Q: What chemical problem does this site pose for a binder?

A: The target, an HTH hxlR-type domain-containing protein, presents helices and loops where leucine, valine, alanine and methionine lie alongside charged residues. A binder has to cover nonpolar surface while accommodating polar groups that are costly to strip of water. All structures and outcomes here come from computation, not from experiment.

Q: The binder is a nanobody, numbered sequentially like the target rather than by an antibody scheme.

The target sequence is: MKEPPYITPELHDAMRGVMVYVGGKIDSSKCPVRDVMDHIGDKWSSLLMVALGTRPHRFGELKRAVPDISQRMLTQTLRDLQADGLVSRHVFPTVPPSVEYRLTPMGESMMPPLMELMKWAAENHARIRQARLDFAESAAA

The starting nanobody is: QLQLVESGGGLVQAGGSMRLSCAASRNLGIILVGWHRQAPGKQRELVAKIVLKKPDYADSVKGRFTISRDNTKNTVYLQMNSLKVEDTAVYYCAATVLFPFKTYWGQGTQVTVSS

Modelled complex:
Amino acid sequence: MKEPPYITPELHDAMRGVMVYVGGKIDSSKCPVRDVMDHIGDKWSSLLMVALGTRPHRFGELKRAVPDISQRMLTQTLRDLQADGLVSRHVFPTVPPSVEYRLTPMGESMMPPLMELMKWAAENHARIRQARLDFAESAAA
Amino acid sequence: QLQLVESGGGLVQAGGSMRLSCAASRNLGIILVGWHRQAPGKQRELVAKIVLKKPDYADSVKGRFTISRDNTKNTVYLQMNSLKVEDTAVYYCAATVLFPFKTYWGQGTQVTVSS
């Protein structure tokens, strides 16, 4: 039987482990894919991590790199990313103290797959928009 | 809107060195920078890029060319050493911005390597 080209042996094994755990019962909150996607799947988390992937940023620099994020949302998203161990906050003993945000080694390790998703999104955006128009025409008919 | 201006091209003898510069009008939100080249009658090809912080090179230039980025000057450099006649091309700077997600190109600068 032929697997689709995006189902690698590694992914197939990861998904089988999830299924076996669920099949033994239990606790779907322990699905590693769901847990990770619940925490990093929002647009603000992804955009901030990509910006931090270029270099460390101060809070104001992140606000300017992602200009449509509110200050409250930026604060909360950075806190959530720190809590997940993907971002670290560094305070330097300058006068006044200066603060930078950086990716942790784990946050850095997420950049290759995240950049592939962004590439796919950029390559397919026009097709997605056309599909939305086609669906709207079909629904109206 | 991002503007990119290349400089530093010209004539150089084989075996020589040259540094190209690409000045960007701003630096915030640039997630990918790179150099491409187009020889006469050929398609434009990637030469070197920095994706976030990681440089990467085409096999044909690896070990001879170095890409670097100076965030304080909003400038990307391509240091080209041990130049060969086949490096003759128009070299283009490119940068991809996070918001909006779009790639901008410079006007190109001619590099001619004579034997």
């Amino acid at each position: 039987m032929k697997e689709p080209p995006y189902i690698t042996p590694e992914l197939h094994d990861a998904m089988r482990g999830v299924m076996v755990y669920v099949g033994g019962k239990i606790d779907s909150s322990k699905c590693p894919v769901r847990d990770v996607m619940d925490h990093i799947g929002d647009k603000w988390s992804s955009l901030l991590m990509v910006a931090l992937g270029t270099r460390p940023h101060r809070f104001g620099e992140l606000k300017r790199a992602v200009p449509d994020i509110s200050q409250r949302m930026l604060t909360q998203t950075l806190r959530d990313l720190q809590a997940d161990g993907l971002v670290s906050r560094h305070v330097f003993p300058t006068v006044p103290p200066s603060v930078e945000y950086r990716l942790t080694p784990m946050g850095e390790s997420m950049m290759p797959p995240l950049m592939e998703l962004m590439k796919w999104a950029a390559e397919n955006h026009a097709r997605i928009r056309q599909a939305r128009l086609d669906f709207a025409e079909s629904a109206a008919a | 809107q991002l503007q990119l201006v290349e400089s530093g091209g010209g004539l150089v003898q084989a075996g020589g060195s040259m540094r190209l510069s690409c000045a960007a009008s701003r630096n915030l939100g640039i997630i990918l920078v790179g150099w491409h080249r187009q020889a006469p009658g050929k398609q434009r090809e990637l030469v070197a890029k920095i994706v976030l912080k990681k440089p990467d090179y085409a096999d044909s230039v690896k070990g001879r060319f170095t890409i670097s980025r100076d965030n304080t000057k909003n400038t990307v450099y391509l240091q080209m050493n041990s130049l060969k006649v086949e490096d003759t091309a128009v070299y283009y700077c490119a940068a991809t911005v996070l918001f909006p997600f779009k790639t901008y190109w410079g006007q190109g600068t001619q590099v001619t390597v004579s034997s």

Where do they meet?

A: In the binder's CDR1, L28 rests against target E61 and R64, and I31 against target V50 and T54. In CDR2, L52 touches target G53, T54, M111 and M115, while K53 forms a salt bridge with target E108. In CDR3, L98 meets target L47 and A51, F99 meets target P67 and D68, and F101 meets target M118 and A122. Mutations are always in the binder, and each variant is compared with the parent, the best design up to that point.

Q: In terms of binding, is F99M/F101W an improvement or a regression?

A: A predicted improvement, and it becomes the parent. Methionine at 99 leaves target P67 and D68 for the nonpolar L47. Tryptophan at 101 keeps target M118 and A122, offering them a broader ring. Either change could improve hydrophobic packing, but they arrive together, so neither can take the credit.

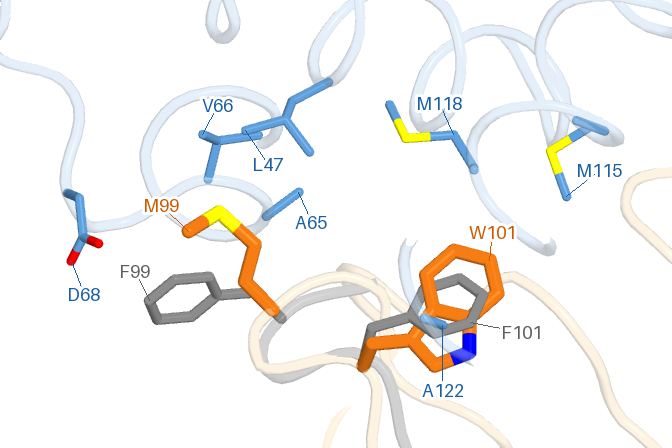
F99M/F101W is shown with old side chains in gray, new ones in orange and target residues, including L47, D68, M118 and A122, in blue. Dashes in these pictures mark polar contacts in a single prediction; the description keeps to bonds found in a majority of the models.

Q: Does I30V enhance binding to the target?

A: No, predicted binding is about the same, and the parent stays. This CDR1 residue only grazes target T54, whether isoleucine or valine, so the missing carbon probably has little to do at the interface.

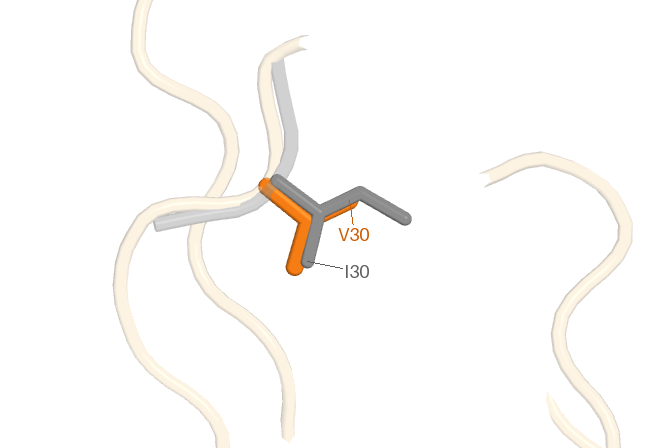
I30V is shown with no target residue near enough to be drawn.

Q: Say whether L98F raises binding.

A: It doesn't; it lowers predicted binding, so leucine stays. In the parent, L98 lies against target L47 and V50. Phenylalanine keeps those and adds A51. Elsewhere, binder I31 gains target M115, but binder L28 loses target E61 and binder K53 loses target G53. The ring may fit only by unsettling the other loops.

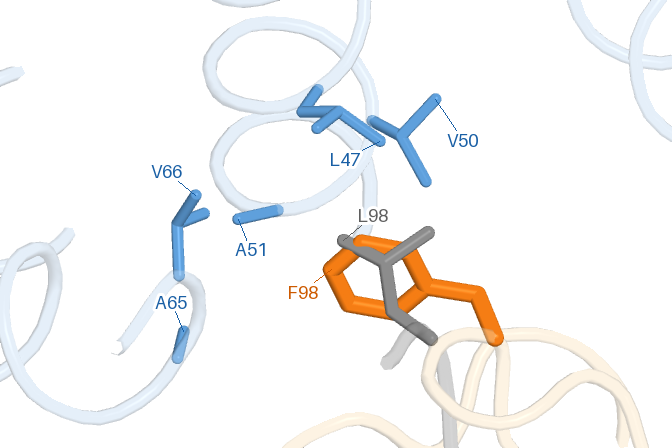
L98F is shown with target L47, V50, A51, A65 and V66.

Q: Is binding preserved in the L52F variant?

A: No, it is predicted to fall sharply, and the mutation is dropped. The parent's leucine nestles against target G53, M111 and M115. With phenylalanine, the nanobody cannot be placed reliably, so there are no new contacts to interpret. A rigid ring may be too bulky for this spot.

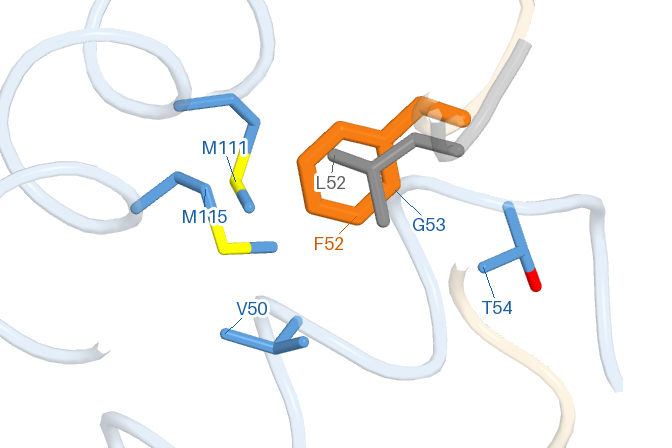
L52F is shown among target V50, G53, T54, M111 and M115.

Q: Before I put V51I on the order sheet, does it hurt binding?

A: Yes, modelled binding suffers, so valine remains. V51, in CDR2, just brushes target M115, and isoleucine makes no consistent contact. So small a change in contacts does not explain the loss.

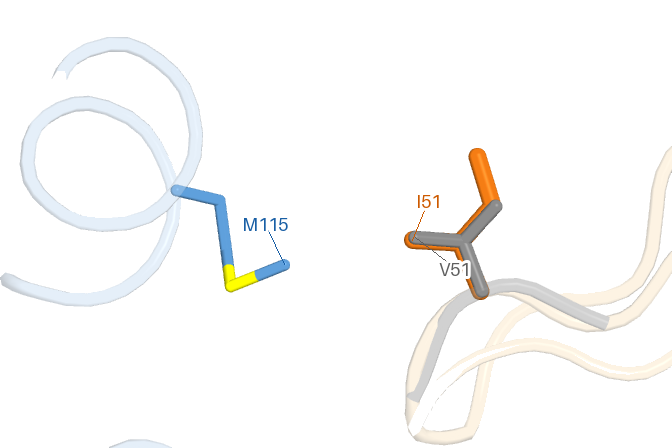
V51I is shown beside target M115.

Q: Would L52P/K53T bind more weakly than the parent, or more strongly?

A: More weakly, by prediction, and neither mutation is kept. Proline retains leucine's contacts with target G53, M111 and M115. Threonine touches target M111 but gives up lysine's packing against G53 and T54 and its salt bridge to E108. Binder K49 also comes near the like-charged target K119, and binder L98 loses target V50. Poorer charge pairing is a plausible cause, though proline's constraint on the backbone could contribute.

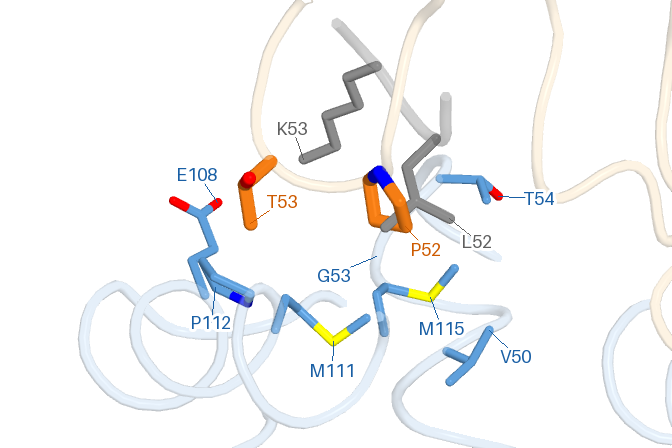
L52P/K53T is shown with target residues including G53, T54, E108, M111 and M115.

Q: Is G29H/L98F an improvement or a regression?

A: A large predicted regression, so the parent stands. Its G29 skims target A65 and its L98 sits against target L47 and V50, whereas the variant has no dependable bound arrangement. L98F alone costs less, which suggests that histidine adds to the harm in this combination.

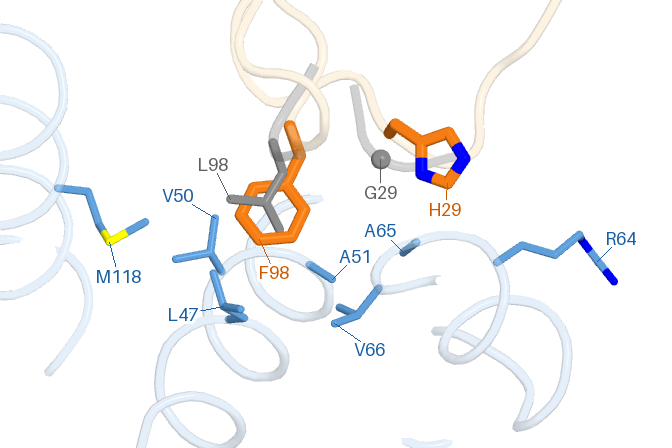
G29H/L98F is shown with target residues including L47, V50, A51 and A65.

Q: Does N27D/G29E enhance binding?

A: Yes, it greatly enhances predicted binding, and this variant becomes the parent. Where glycine hardly reaches target A65, glutamate lies along A51, H57 and A65, hydrogen-bonds to T54 and H57, and forms a salt bridge with R55. Its carbon stem suits the alanines, and its carboxylate suits the polar groups beside them. Binder N27 has only a glancing contact with target R55, and D27 has no lasting partner.

Elsewhere, binder W101 gains target M115, binder L28 leaves target E61 and R64, and binder K53 leaves target G53. The contacts point toward E29, although this pair does not separate the mutations.

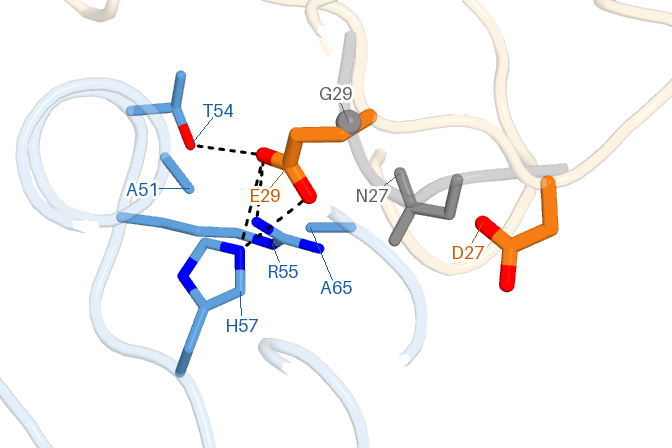
N27D/G29E is shown with target A51, T54, R55, H57 and A65.

Q: Say whether K53Y/L98G raises binding.

A: It doesn't; computed binding drops steeply, and both are discarded. Tyrosine lacks the charge that pairs binder K53 with target E108, and glycine removes the side chain that now covers target L47, V50 and A65. Either loss could matter, but the variant's placement is too uncertain to say more.

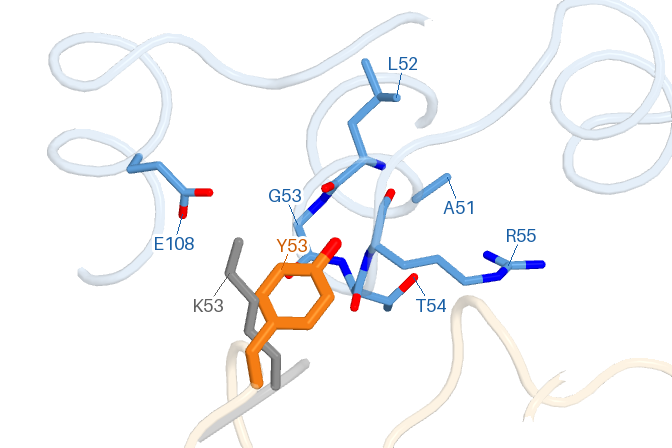
K53Y is shown laid onto the parent's pose, near target residues including G53, T54, R55 and E108.

Q: Is binding preserved when L52F is made in the current parent?

A: No, it is again predicted to be much reduced, and leucine is retained. This time the contacts are readable: phenylalanine keeps target G53, T54, M111 and M115 and adds V50. That alone doesn't account for the loss. The likely issue is shape, since touching more residues need not mean fitting them better.

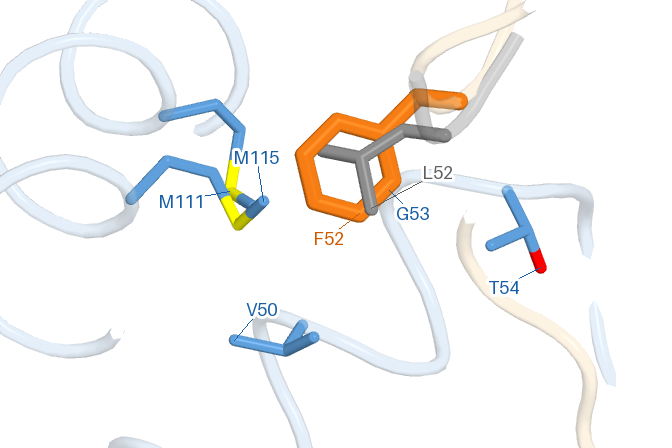
L52F is shown against target V50, G53, T54, M111 and M115.

Q: Before I order W101M, does it hurt binding?

A: Yes, binding is expected to suffer, so tryptophan stays. W101 spans target V50, M115, M118 and A122, while methionine reaches only M118. A slender chain apparently cannot replace a broad ring across this helical surface, even though both are hydrophobic.

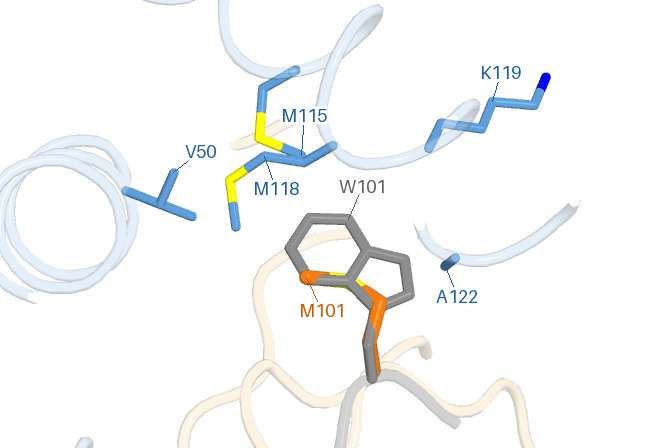
W101M is shown with target V50, M115, M118, K119 and A122.

Q: Would L32E bind more weakly than the parent, or more strongly?

A: More strongly, the prediction says, and it is carried forward. Leucine at this CDR1 position has no regular contact with the target, while glutamate forms a salt bridge with target K119. As the only mutation, it earns the credit, probably through that charge pair.

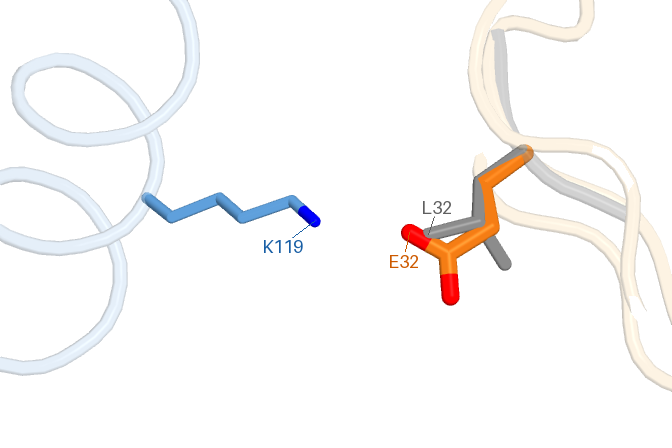
L32E is shown beside target K119.

Q: Is E29W/K53Y an improvement or a regression over that parent?

A: A large regression in modelled binding, and it is set aside. Tryptophan contacts target L47, V50, A51 and A65 but forfeits glutamate's polar links to T54, H57 and R55. Tyrosine hydrogen-bonds to the backbone of the target's L52 and touches its G53, R55, P56, L103 and E108, without lysine's salt bridge.

The nanobody also shifts. Binder D27 pairs with target R55, binder R69 bonds to the backbone of target T54, and binder I31 trades target V50 for M115. Binder E32 loses target K119, and binder L52 loses target M115. The new contacts seem a poor substitute for the parent's polar network.

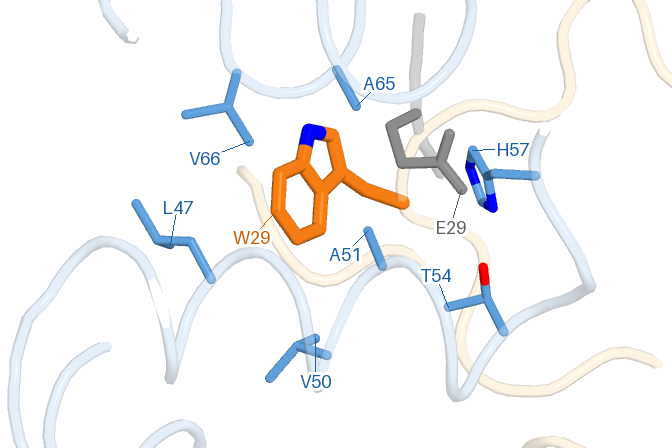
E29W is shown with target residues including L47, V50, A51, H57 and A65.

Q: Does V51I/L52F enhance binding?

A: No, it strongly reduces predicted binding, leaving the parent in place. Isoleucine settles against target M115, where valine only skirts M115 and K119. Phenylalanine again adds target V50, and binder L98 gains target A51. These gains don't explain the result, but it agrees with each mutation being unfavorable alone.

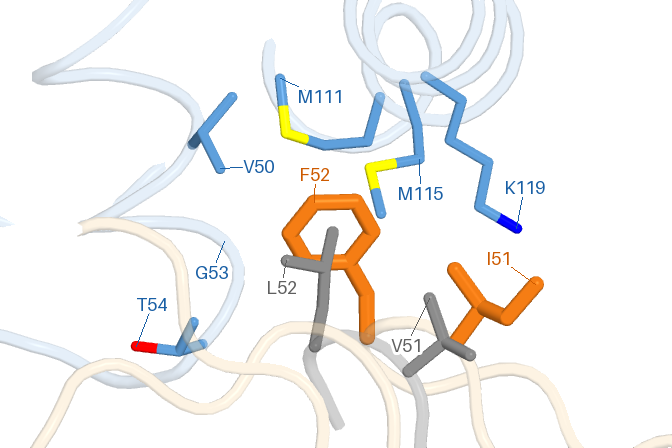
V51I/L52F is shown with target V50, G53, T54, M111, M115 and K119.

Q: Say whether E29Y/L98Y raises binding.

A: It doesn't; predicted binding is far lower, and neither is adopted. No trustworthy complex emerges. Presumably tyrosine at 29 cannot replace the carboxylate among target T54, R55 and H57, while tyrosine at 98 may crowd leucine's place against target L47, V50 and A65. How the loss divides between them is unknown.

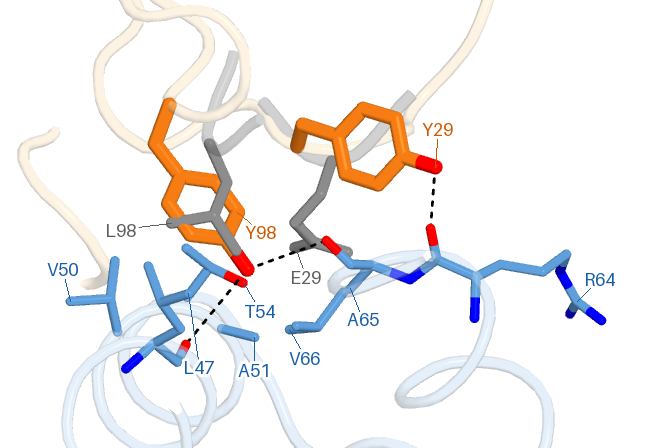
E29Y/L98Y is shown with target residues including L47, V50, T54 and A65.

Q: Is binding preserved in the E29I variant?

A: No, computed binding is reduced, so glutamate stays. Isoleucine still touches target A51, H57 and A65, but loses the hydrogen bonds and the salt bridge to R55. Binder K53 gains target G53 and T54, while binder I31 loses target T54 and binder W101 loses target M115. Because position 29 keeps its packing partners, this variant suggests that the carboxylate itself matters.

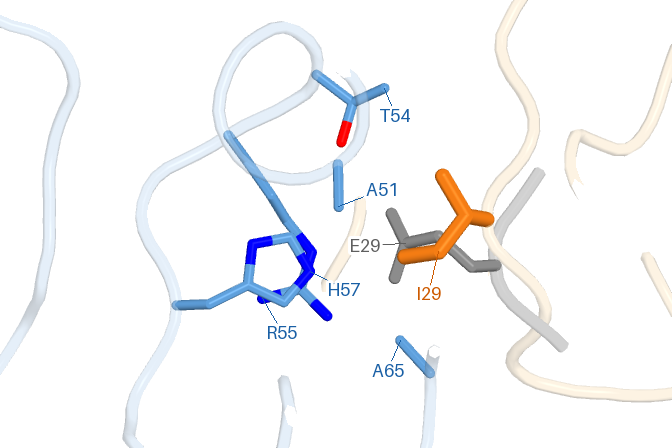
E29I is shown with target A51, T54, R55, H57 and A65.

Q: Before L52H goes on the order sheet, does it hurt binding?

A: Yes, predicted binding suffers badly, and the parent is unchanged. Histidine keeps target G53 and M111 and hydrogen-bonds to E108 and the G53 backbone, but loses leucine's contacts with T54 and M115. Binder V51 picks up target M115. The new bonds probably fail to repay the cost of putting a polar ring where leucine fits.

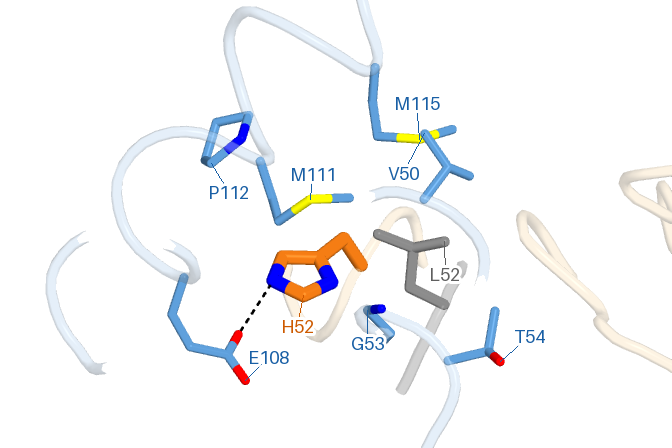
L52H is shown with target residues including G53, T54, E108, M111 and M115.

Q: Which design comes out best overall?

A: The one carrying N27D/G29E/L32E/F99M/F101W. It is predicted to bind far better than the starting nanobody, with a confidently modelled interface that also brings framework N71 against target R55.

Its sequence is: QLQLVESGGGLVQAGGSMRLSCAASRDLEIIEVGWHRQAPGKQRELVAKIVLKKPDYADSVKGRFTISRDNTKNTVYLQMNSLKVEDTAVYYCAATVLMPWKTYWGQGTQVTVSS

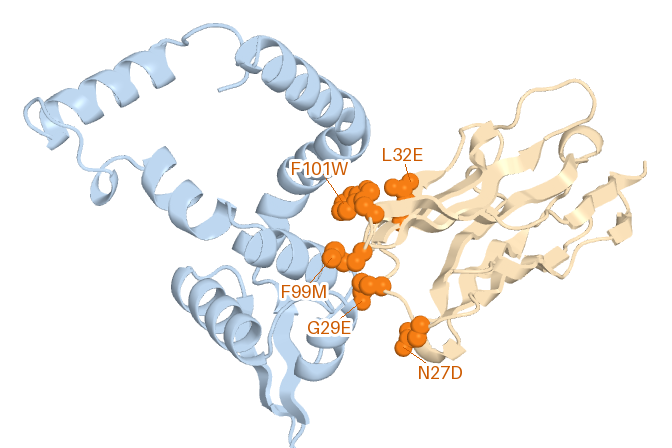
The whole final complex is shown with the target in pale blue, the binder in pale orange and the side chains that differ from the start as orange spheres.

Q: What does this target want from a binder?

A: The predictions favor closely fitted nonpolar side chains supported by complementary charges. For packing, they favor leucine at binder 52 against target G53, T54, M111 and M115, leucine at 98 against target L47, V50 and A65, and a broad aromatic at 101 across target M115, M118, K119 and A122. Binder I31 and M99 add nonpolar contacts, though their separate contributions are untested.

For charge, they favor glutamate at binder 29 for target T54, R55 and H57, and glutamate at 32 for target K119. Lysine at 53 opposite target E108 looks worth keeping, although it is only ever replaced alongside another mutation.

They disfavor phenylalanine or histidine at binder 52, an aromatic ring at 98, isoleucine at 51, methionine at 101 and loss of the carboxylate at 29. At this site, matching shape and charge appears to count for more than reaching additional residues.